Researcher: The target is a DNA ligase from Campylobacterota, possibly a single domain: MEKLLELEGFKEKKAQNLLNAIASAKGCELWRFINALGIEHIGEVASKMIAEAFGLEYADATKEALVAIEGIGDEMAESYLEFMRVNSDTVAELQQILHPVAPAQREEVQENPFKGKTVVLTGTMSEPRPKIKEMLESLGAKVSGSVSKKTDYLIYGEDAGSKYDKAVSFGVDTLTEDEMKNKIGNL

The starting design is an 86-residue minibinder: SYNHMTNKELLEKFRQMLQEALDNGDPIDHKEVMKVVHVMLVQGVDVNDILEIVYDFREDFGQQAVDLILRVIARYMLVKRAKEAQ

Computed backbone of the complex, before any changes:
Amino acid sequence: MEKLLELEGFKEKKAQNLLNAIASAKGCELWRFINALGIEHIGEVASKMIAEAFGLEYADATKEALVAIEGIGDEMAESYLEFMRVNSDTVAELQQILHPVAPAQREEVQENPFKGKTVVLTGTMSEPRPKIKEMLESLGAKVSGSVSKKTDYLIYGEDAGSKYDKAVSFGVDTLTEDEMKNKIGNL
Amino acid sequence: SYNHMTNKELLEKFRQMLQEALDNGDPIDHKEVMKVVHVMLVQGVDVNDILEIVYDFREDFGQQAVDLILRVIARYMLVKRAKEAQ
Repeated sequence: MEKLLELEGFKEKKAQNLLNAIASAKGCELWRFINALGIEHIGEVASKMIAEAFGLEYADATKEALVAIEGIGDEMAESYLEFMRVNSDTVAELQQILHPVAPAQREEVQENPFKGKTVVLTGTMSEPRPKIKEMLESLGAKVSGSVSKKTDYLIYGEDAGSKYDKAVSFGVDTLTEDEMKNKIGNL
Repeated sequence: SYNHMTNKELLEKFRQMLQEALDNGDPIDHKEVMKVVHVMLVQGVDVNDILEIVYDFREDFGQQAVDLILRVIARYMLVKRAKEAQ
């Protein structure tokens, strides 16, 4: 059963990889597509940074995620956001016509404040603990159940308890849920 | 004067313009290419046919022709949809 399912999934992945390669040969690079839109203050360099950071979700980038990119300031971010707000339907139509290809994924983990960090969650938060854990792991964090001197961040909600006290005693940086979200910016 | 040409004639003219630039070692005439492609878009020429021609010359001109055509298509659609929303 497991071996048969693995073979089936492998064949499907191989076929999809071939179709993606064919589409990539016939499509345009995503950054060239973004650059072609002619967005004020968004030139070739910014288009490349946006394409790299957001892939095919480029049109849904938030202000926080945009300004987190080194080299993209408030003026550039506001210009991009206004363009997408006004032209979202047309951009979607153009994407379906021109089939831009996202840059090759680099392990899918972009540089972010939690990449390579050891994090502990404690207390009650606004979202289920497993969802927050999964999100942090997608950013490249190692989520641990216990605080140690190797812990980079303790993220706490209500009723944090003894794990918070232990983190403070070890000099571990503590973050509220809101502070964590601010550091993430773009999900 | 491209306005009196059929879709097939416009596509053939576009291909010919790229081939002549290549044969002469000339840069692409951006203004004339933009005119032909704009007329094709207005007449409803299939964008895939336009792109197929551009991609045939991709190895010869690099990305220069692709970038030009992307800009023309994007500008056309953005302006057209903006006018329709008014």

How does it sit?

Modeller: All structures and binding outcomes here come from computation, not measurement. The binder uses helices 3 and 4. Its Leu70, Ile73, Ala74, Met77 and Leu78 cover a hydrophobic patch including target Leu37, Phe83, Leu94 and Leu98. On either side, binder Asp67 and Arg81 form salt bridges with target Arg32 and Glu93, respectively.

Researcher: With that as the template, what about F14H and Y55F? Phe14 makes no lasting target contact, and Tyr55 rests against target Lys26 and Gly27.

Modeller: Predicted affinity is about the same, so the template stays. His14 remains off the interface and Phe55 keeps both neighbours, suggesting the hydroxyl adds little in this pose.

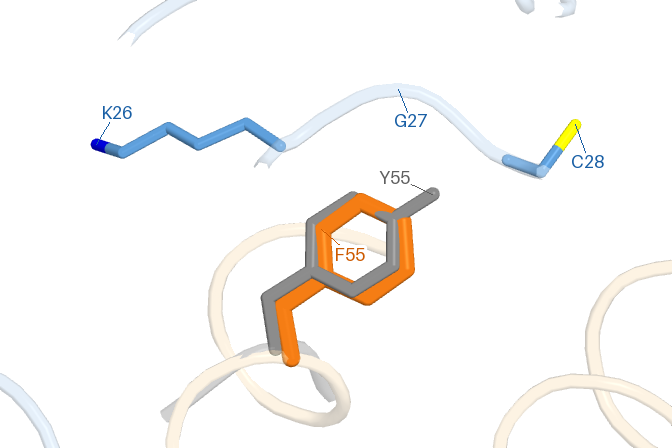
Y55F beside target Lys26, Gly27 and Cys28, with the old side chain gray, the new orange and the target blue. These views use one predicted model apiece and draw its polar contacts as dashes; the text follows the consensus of the predictions, so the two can differ.

Researcher: And Y55F with A74V, where Ala74 touches target Leu37?

Modeller: This is a far poorer predicted binder. Val74 meets target Ala36, Leu37 and Leu94, Phe55 moves to target Cys28, and binder Ile73 leaves target Leu98. Since Y55F is tolerated in the previous design, the branched valine probably crowds a close fit.

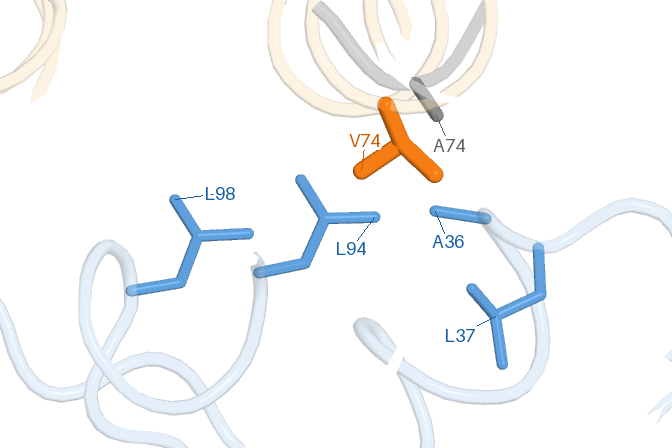
A74V among target Ala36, Leu37, Leu94 and Leu98.

Researcher: Suppose F14H and Y55F come with R81K. Besides its salt bridge, Arg81 touches target Thr90.

Modeller: Predicted affinity decreases. The first two edits are neutral together, which implicates R81K in this setting. The pose shifts, but Lys81 keeps both partners, so the contacts don't explain the loss.

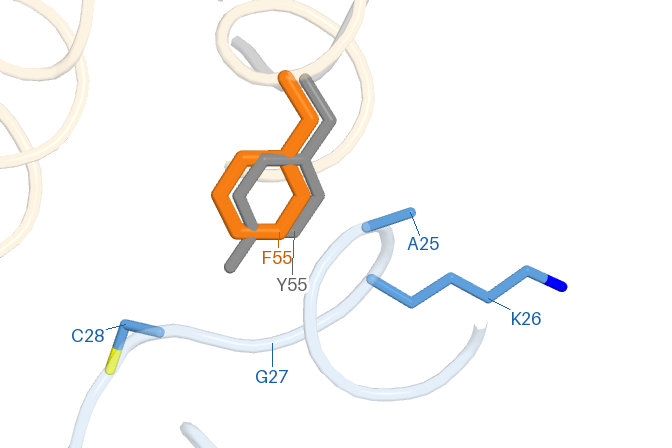
Y55F beside target Ala25, Lys26, Gly27 and Cys28.

Researcher: What of R58M, D67L and L78K? Arg58 hydrogen-bonds to target Ala25's backbone, Asp67 pairs with target Arg32, and Leu78 lies against target Leu37, Phe83, Asn87 and Thr90.

Modeller: They are predicted to impair binding severely, and no reliable pose emerges. Removing two polar links and putting a charge into a largely hydrophobic patch could all contribute.

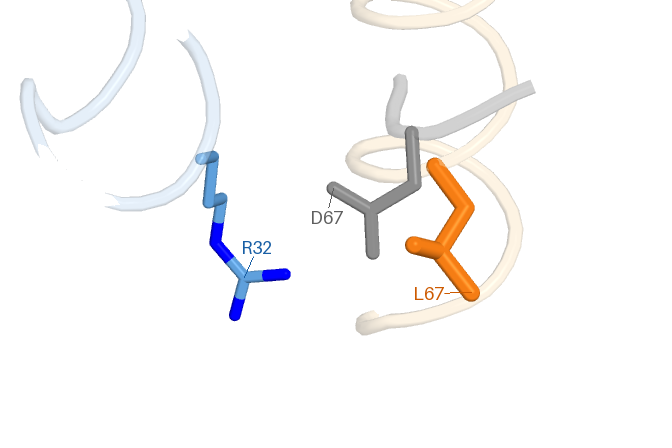
D67L overlaid on the template's pose, near target Arg32.

Researcher: How about L78M at that patch, with R71K? Arg71 touches target Ala36.

Modeller: Predicted affinity increases, and this becomes the template. Lys71 still meets target Ala36, while Met78 keeps target Phe83, Asn87 and Thr90. The binder shifts: its Val47 and Leu51 lose their contacts, while Glu52, Tyr55 and Val66 reach target Lys14, Asn17 and Ile22, respectively. Flexible methionine may permit this seating, though neither edit is isolated.

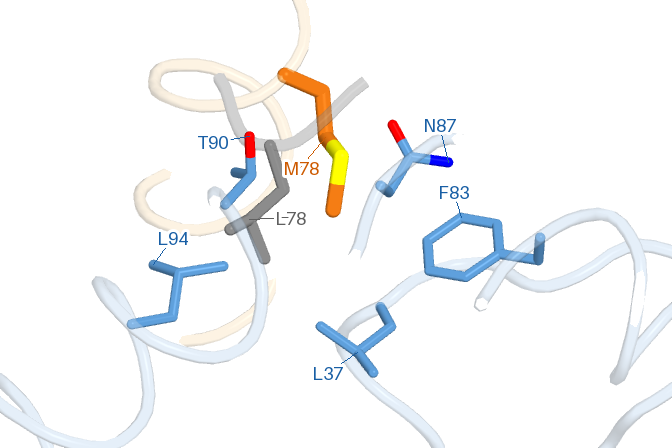
L78M among target Leu37, Phe83, Asn87, Thr90 and Leu94.

Researcher: What do E52H and L70M do? Glu52 now has a salt bridge to target Lys14, and Leu70 contacts target Ile22, Gly27 and Leu98.

Modeller: The pair is computed to be strongly unfavorable. His52 only grazes target Ala21, and Met70 meets target Cys28, Ala36 and Leu98. Mostly neutral histidine is a poor substitute in a charge pair, and the altered packing may add to the cost.

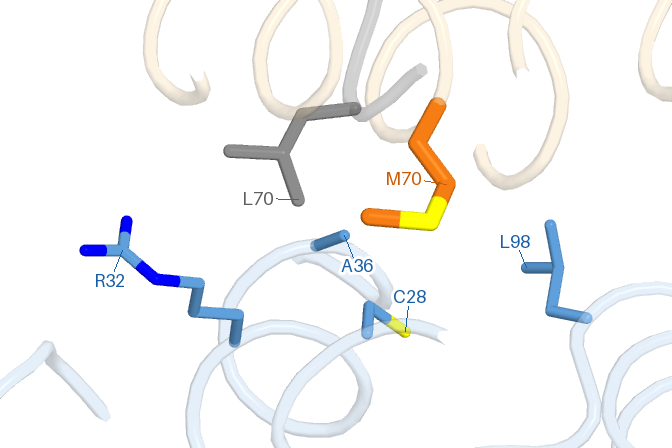
L70M among target Cys28, Arg32, Ala36 and Leu98.

Researcher: And N48T with M77Y? Asn48 touches target Phe10 and hydrogen-bonds to target Glu8's backbone, while Met77 lies against target Glu93 and Leu94.

Modeller: That design is a poorer predicted binder. Tyr77 adds target Ile97, which Thr48 only brushes, and the shifted pose loses the salt bridge to target Lys14. The extra packing apparently fails to repay the lost polar links.

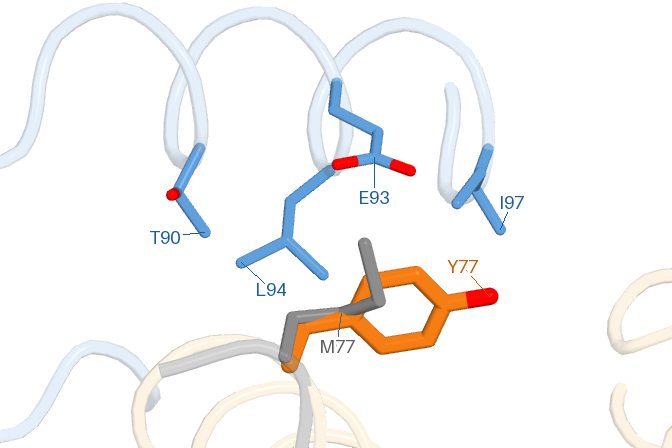
M77Y beside target Thr90, Glu93, Leu94 and Ile97.

Researcher: What about Q43R, Y55F and R81K? Gln43 has no regular partner, Tyr55 touches target Asn17, and Arg81 meets target Thr90 and Glu93.

Modeller: Together they are predicted to improve binding, and all three enter the template. Arg43 stays off the interface, Lys81 keeps the salt bridge, and Phe55 spreads over target Asn17, Asn20 and Ala21. As the pose shifts, binder Asn48 gains hydrogen bonds to the backbone of target Lys14 and Leu18. The ring faces a different surface than in the earlier Y55F designs, which may explain the different outcome.

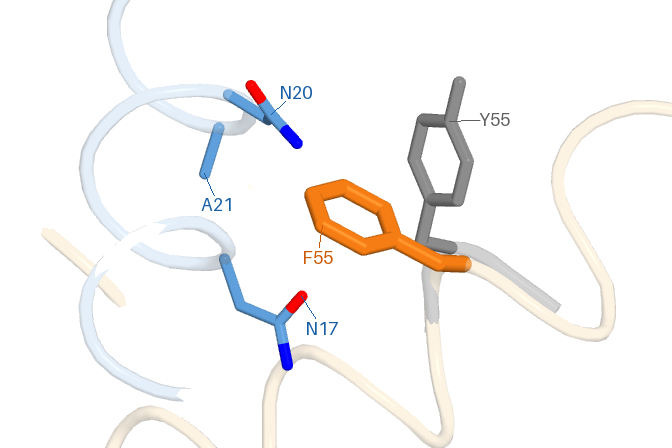
Y55F against target Asn17, Asn20 and Ala21.

Researcher: How do N48L and L70R fare? Asn48 has those backbone bonds, and Leu70 now sits against target Ala25, Cys28 and Arg32.

Modeller: Predicted affinity decreases sharply, and the binder cannot be placed with confidence. Leucine's side chain cannot hydrogen-bond, and arginine would bring positive charge near target Arg32. Either could be responsible.

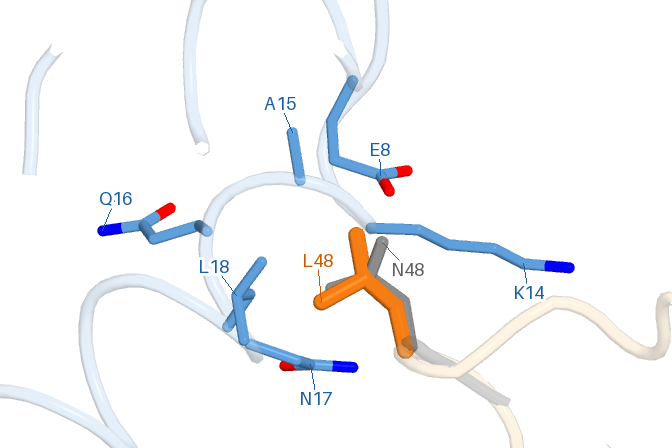
N48L overlaid on the template's pose, near target Lys14, Asn17 and Leu18.

Researcher: What if F55Y and K81R restore the earlier residues? Phe55 covers target Asn17, Asn20 and Ala21, and Lys81 pairs with target Glu93.

Modeller: The reversal is predicted to be harmful. Arg81 regains target Thr90, but Tyr55 loses target Asn20, and binder Asn48 trades its backbone partners for target Gly9. This suggests the template's seating depends on one or both of these positions, rather than on Q43R alone.

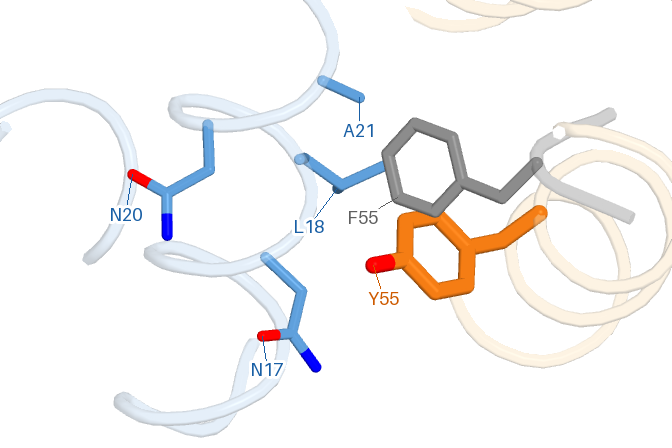
F55Y beside target Asn17, Leu18, Asn20 and Ala21.

Researcher: And N48Q with K71L? Asn48 bonds to target Lys14 and Leu18, and Lys71 touches target Ala36.

Modeller: These are predicted to be harmless but bring no gain, so the template stays. Gln48 bonds to the backbone of target Ala15, so another amide seems able to serve. Leu71 hardly reaches target Ala36, while binder Arg75 gains a hydrogen bond to target Leu37's backbone.

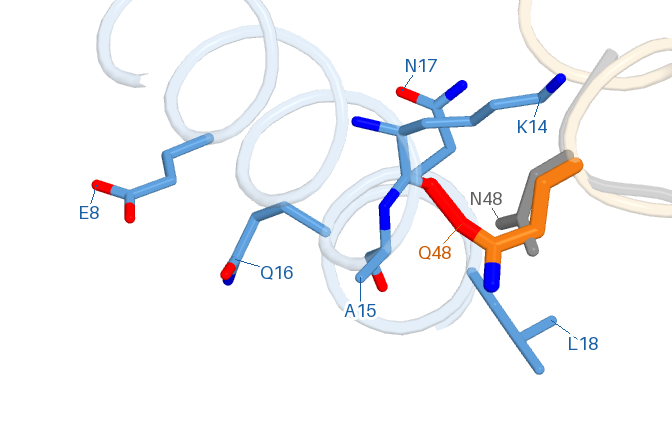
N48Q near target Lys14, Ala15, Asn17 and Leu18.

Researcher: What about N48W at that same site, with Y76N and K80H? Tyr76 skims target Glu8 and Leu18, and Lys80 rests on target Leu7.

Modeller: The set is computed to be highly unfavorable. Trp48 lies against target Phe10 and Leu18 without the hydrogen bonds, and Asn76 and His80 make only glancing contacts. Binder Leu51 and Phe55 also lose packing, so the bulky ring may be displacing helix 3.

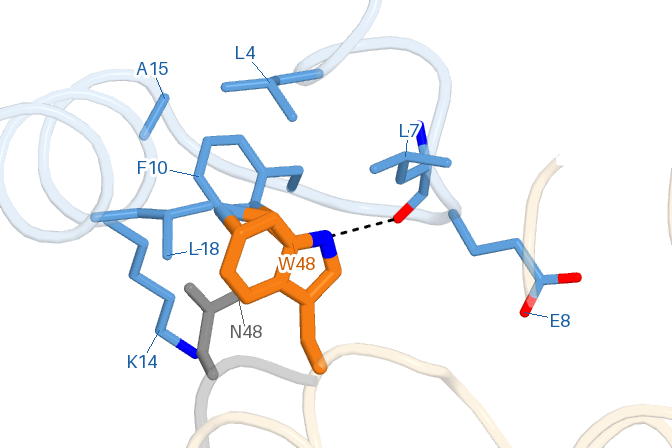
N48W near target Phe10, Lys14 and Leu18.

Researcher: Then V66H and L70W? Val66 just brushes target Ser24, and Leu70 meets target Ala25, Cys28 and Arg32.

Modeller: They are predicted to impair binding greatly. His66 makes only faint contacts. Trp70 reaches target Ile22 and Leu98 but leaves target Arg32, and binder Asn48 loses its bonds to target Lys14 and Leu18. Added bulk here plausibly disturbs the fit farther along.

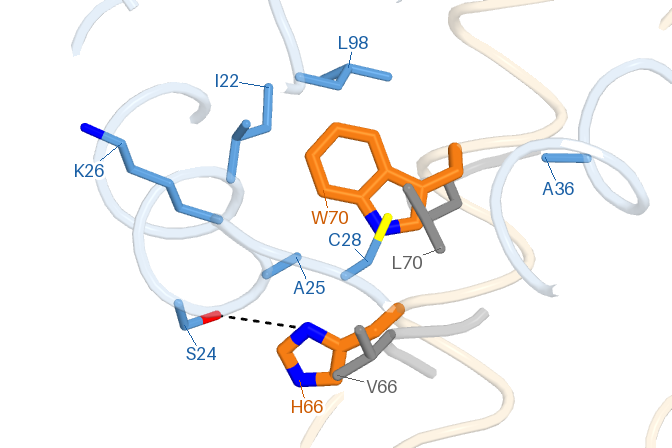
L70W and V66H near target Ile22, Ser24, Ala25, Cys28 and Leu98.

Researcher: What happens with L51A, I69V and K81Q? Leu51 touches target Asn17, Leu18 and Ala21, Ile69 touches that same alanine, and Lys81 pairs with target Glu93.

Modeller: Predicted affinity decreases. Val69 keeps its contact, but Ala51 retains only target Asn17, and neutral Gln81 gives up the salt bridge. Lost packing and lost charge pairing are both plausible causes.

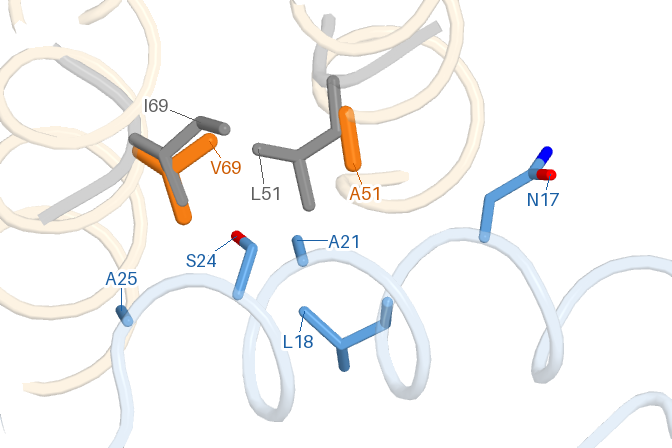
L51A and I69V near target Asn17, Leu18 and Ala21.

Researcher: And I73A with Y76E? Ile73 sits against target Ala21 and Ile22, while Tyr76 lightly touches target Glu8 and Leu18.

Modeller: This is a much poorer predicted binder. Ala73 scarcely reaches target Leu94, Glu76 has no lasting partner, and binder Asn48 again loses its bonds to target Lys14 and Leu18. Alanine probably leaves a hydrophobic gap, and target Glu8 may repel the glutamate.

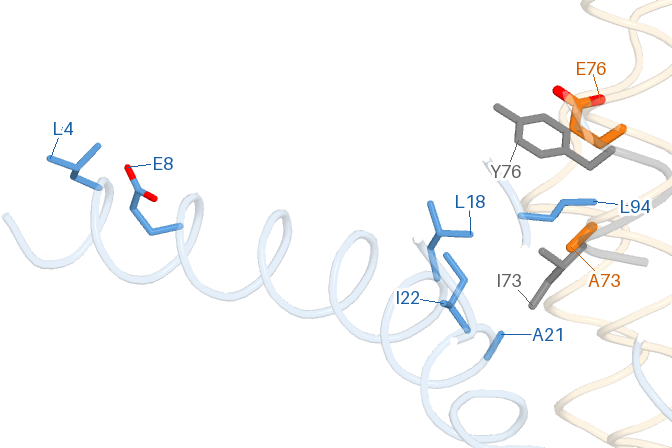
I73A and Y76E near target Glu8, Leu18, Ala21, Ile22 and Leu94.

Researcher: What about F57Y and V66D? Phe57 has no consistent target contact, and Val66 grazes target Ser24.

Modeller: The pair is predicted to be helpful and joins the template. Neither new residue holds a target contact, but binder Arg58 gains a hydrogen bond to target Ser24. Asp66 might help orient that arginine, though the contacts don't establish which edit matters.

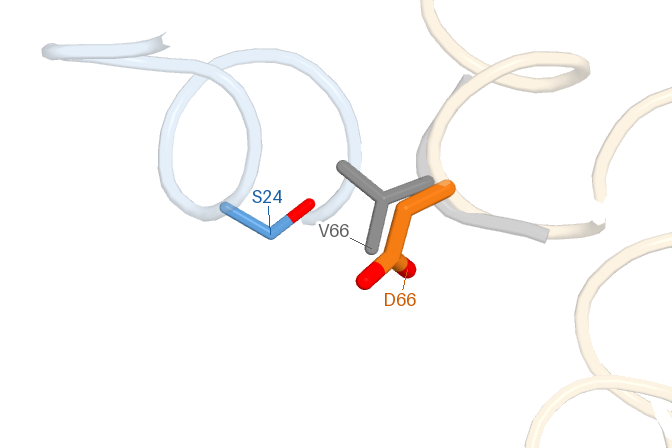
V66D near target Ser24.

Researcher: Which design is best overall?

Modeller: That last one, a far better predicted binder than the start, with a confidently modelled interface. It carries Q43R, Y55F, F57Y, V66D, R71K, L78M and R81K: SYNHMTNKELLEKFRQMLQEALDNGDPIDHKEVMKVVHVMLVRGVDVNDILEIVFDYREDFGQQADDLILKVIARYMMVKKAKEAQ

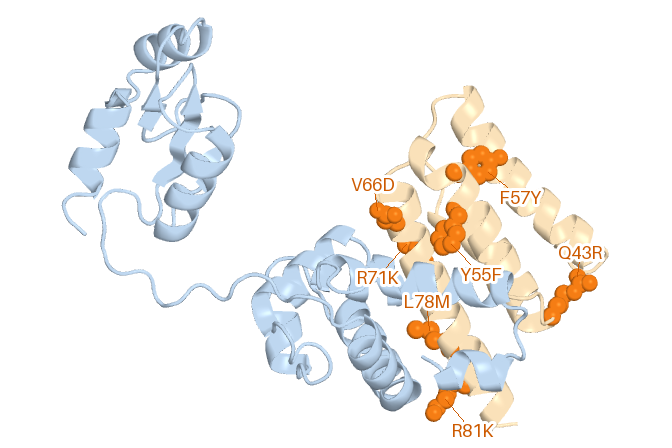
The final complex, with the target pale blue, the binder pale orange and side chains that differ from the start as orange spheres.

Researcher: So what does this target want from a binder?

Modeller: On helix 3, the predictions favor an amide at position 48 to bond with the target backbone around Lys14 to Leu18, plus Leu51 and Phe55 against target Asn17 and Ala21. On helix 4, they favor fitted hydrophobic side chains: Leu70 by target Cys28, Ile73 by target Ile22, small Ala74 by target Leu37, and Met77 and Met78 by target Leu94 and Phe83.

Polar links surround this core. Binder Asp49, Glu52 and Asp67 pair with target Lys14, Lys13 and Arg32, respectively, and binder Arg58 bonds to target Ser24.

Because the edits come in groups, individual lessons are tentative. Still, the predictions argue against extra bulk at binder positions 48, 70 and 74, positive charge at 70 or 78, trimming 51 or 73 to alanine, and replacing salt-bridging side chains with neutral ones.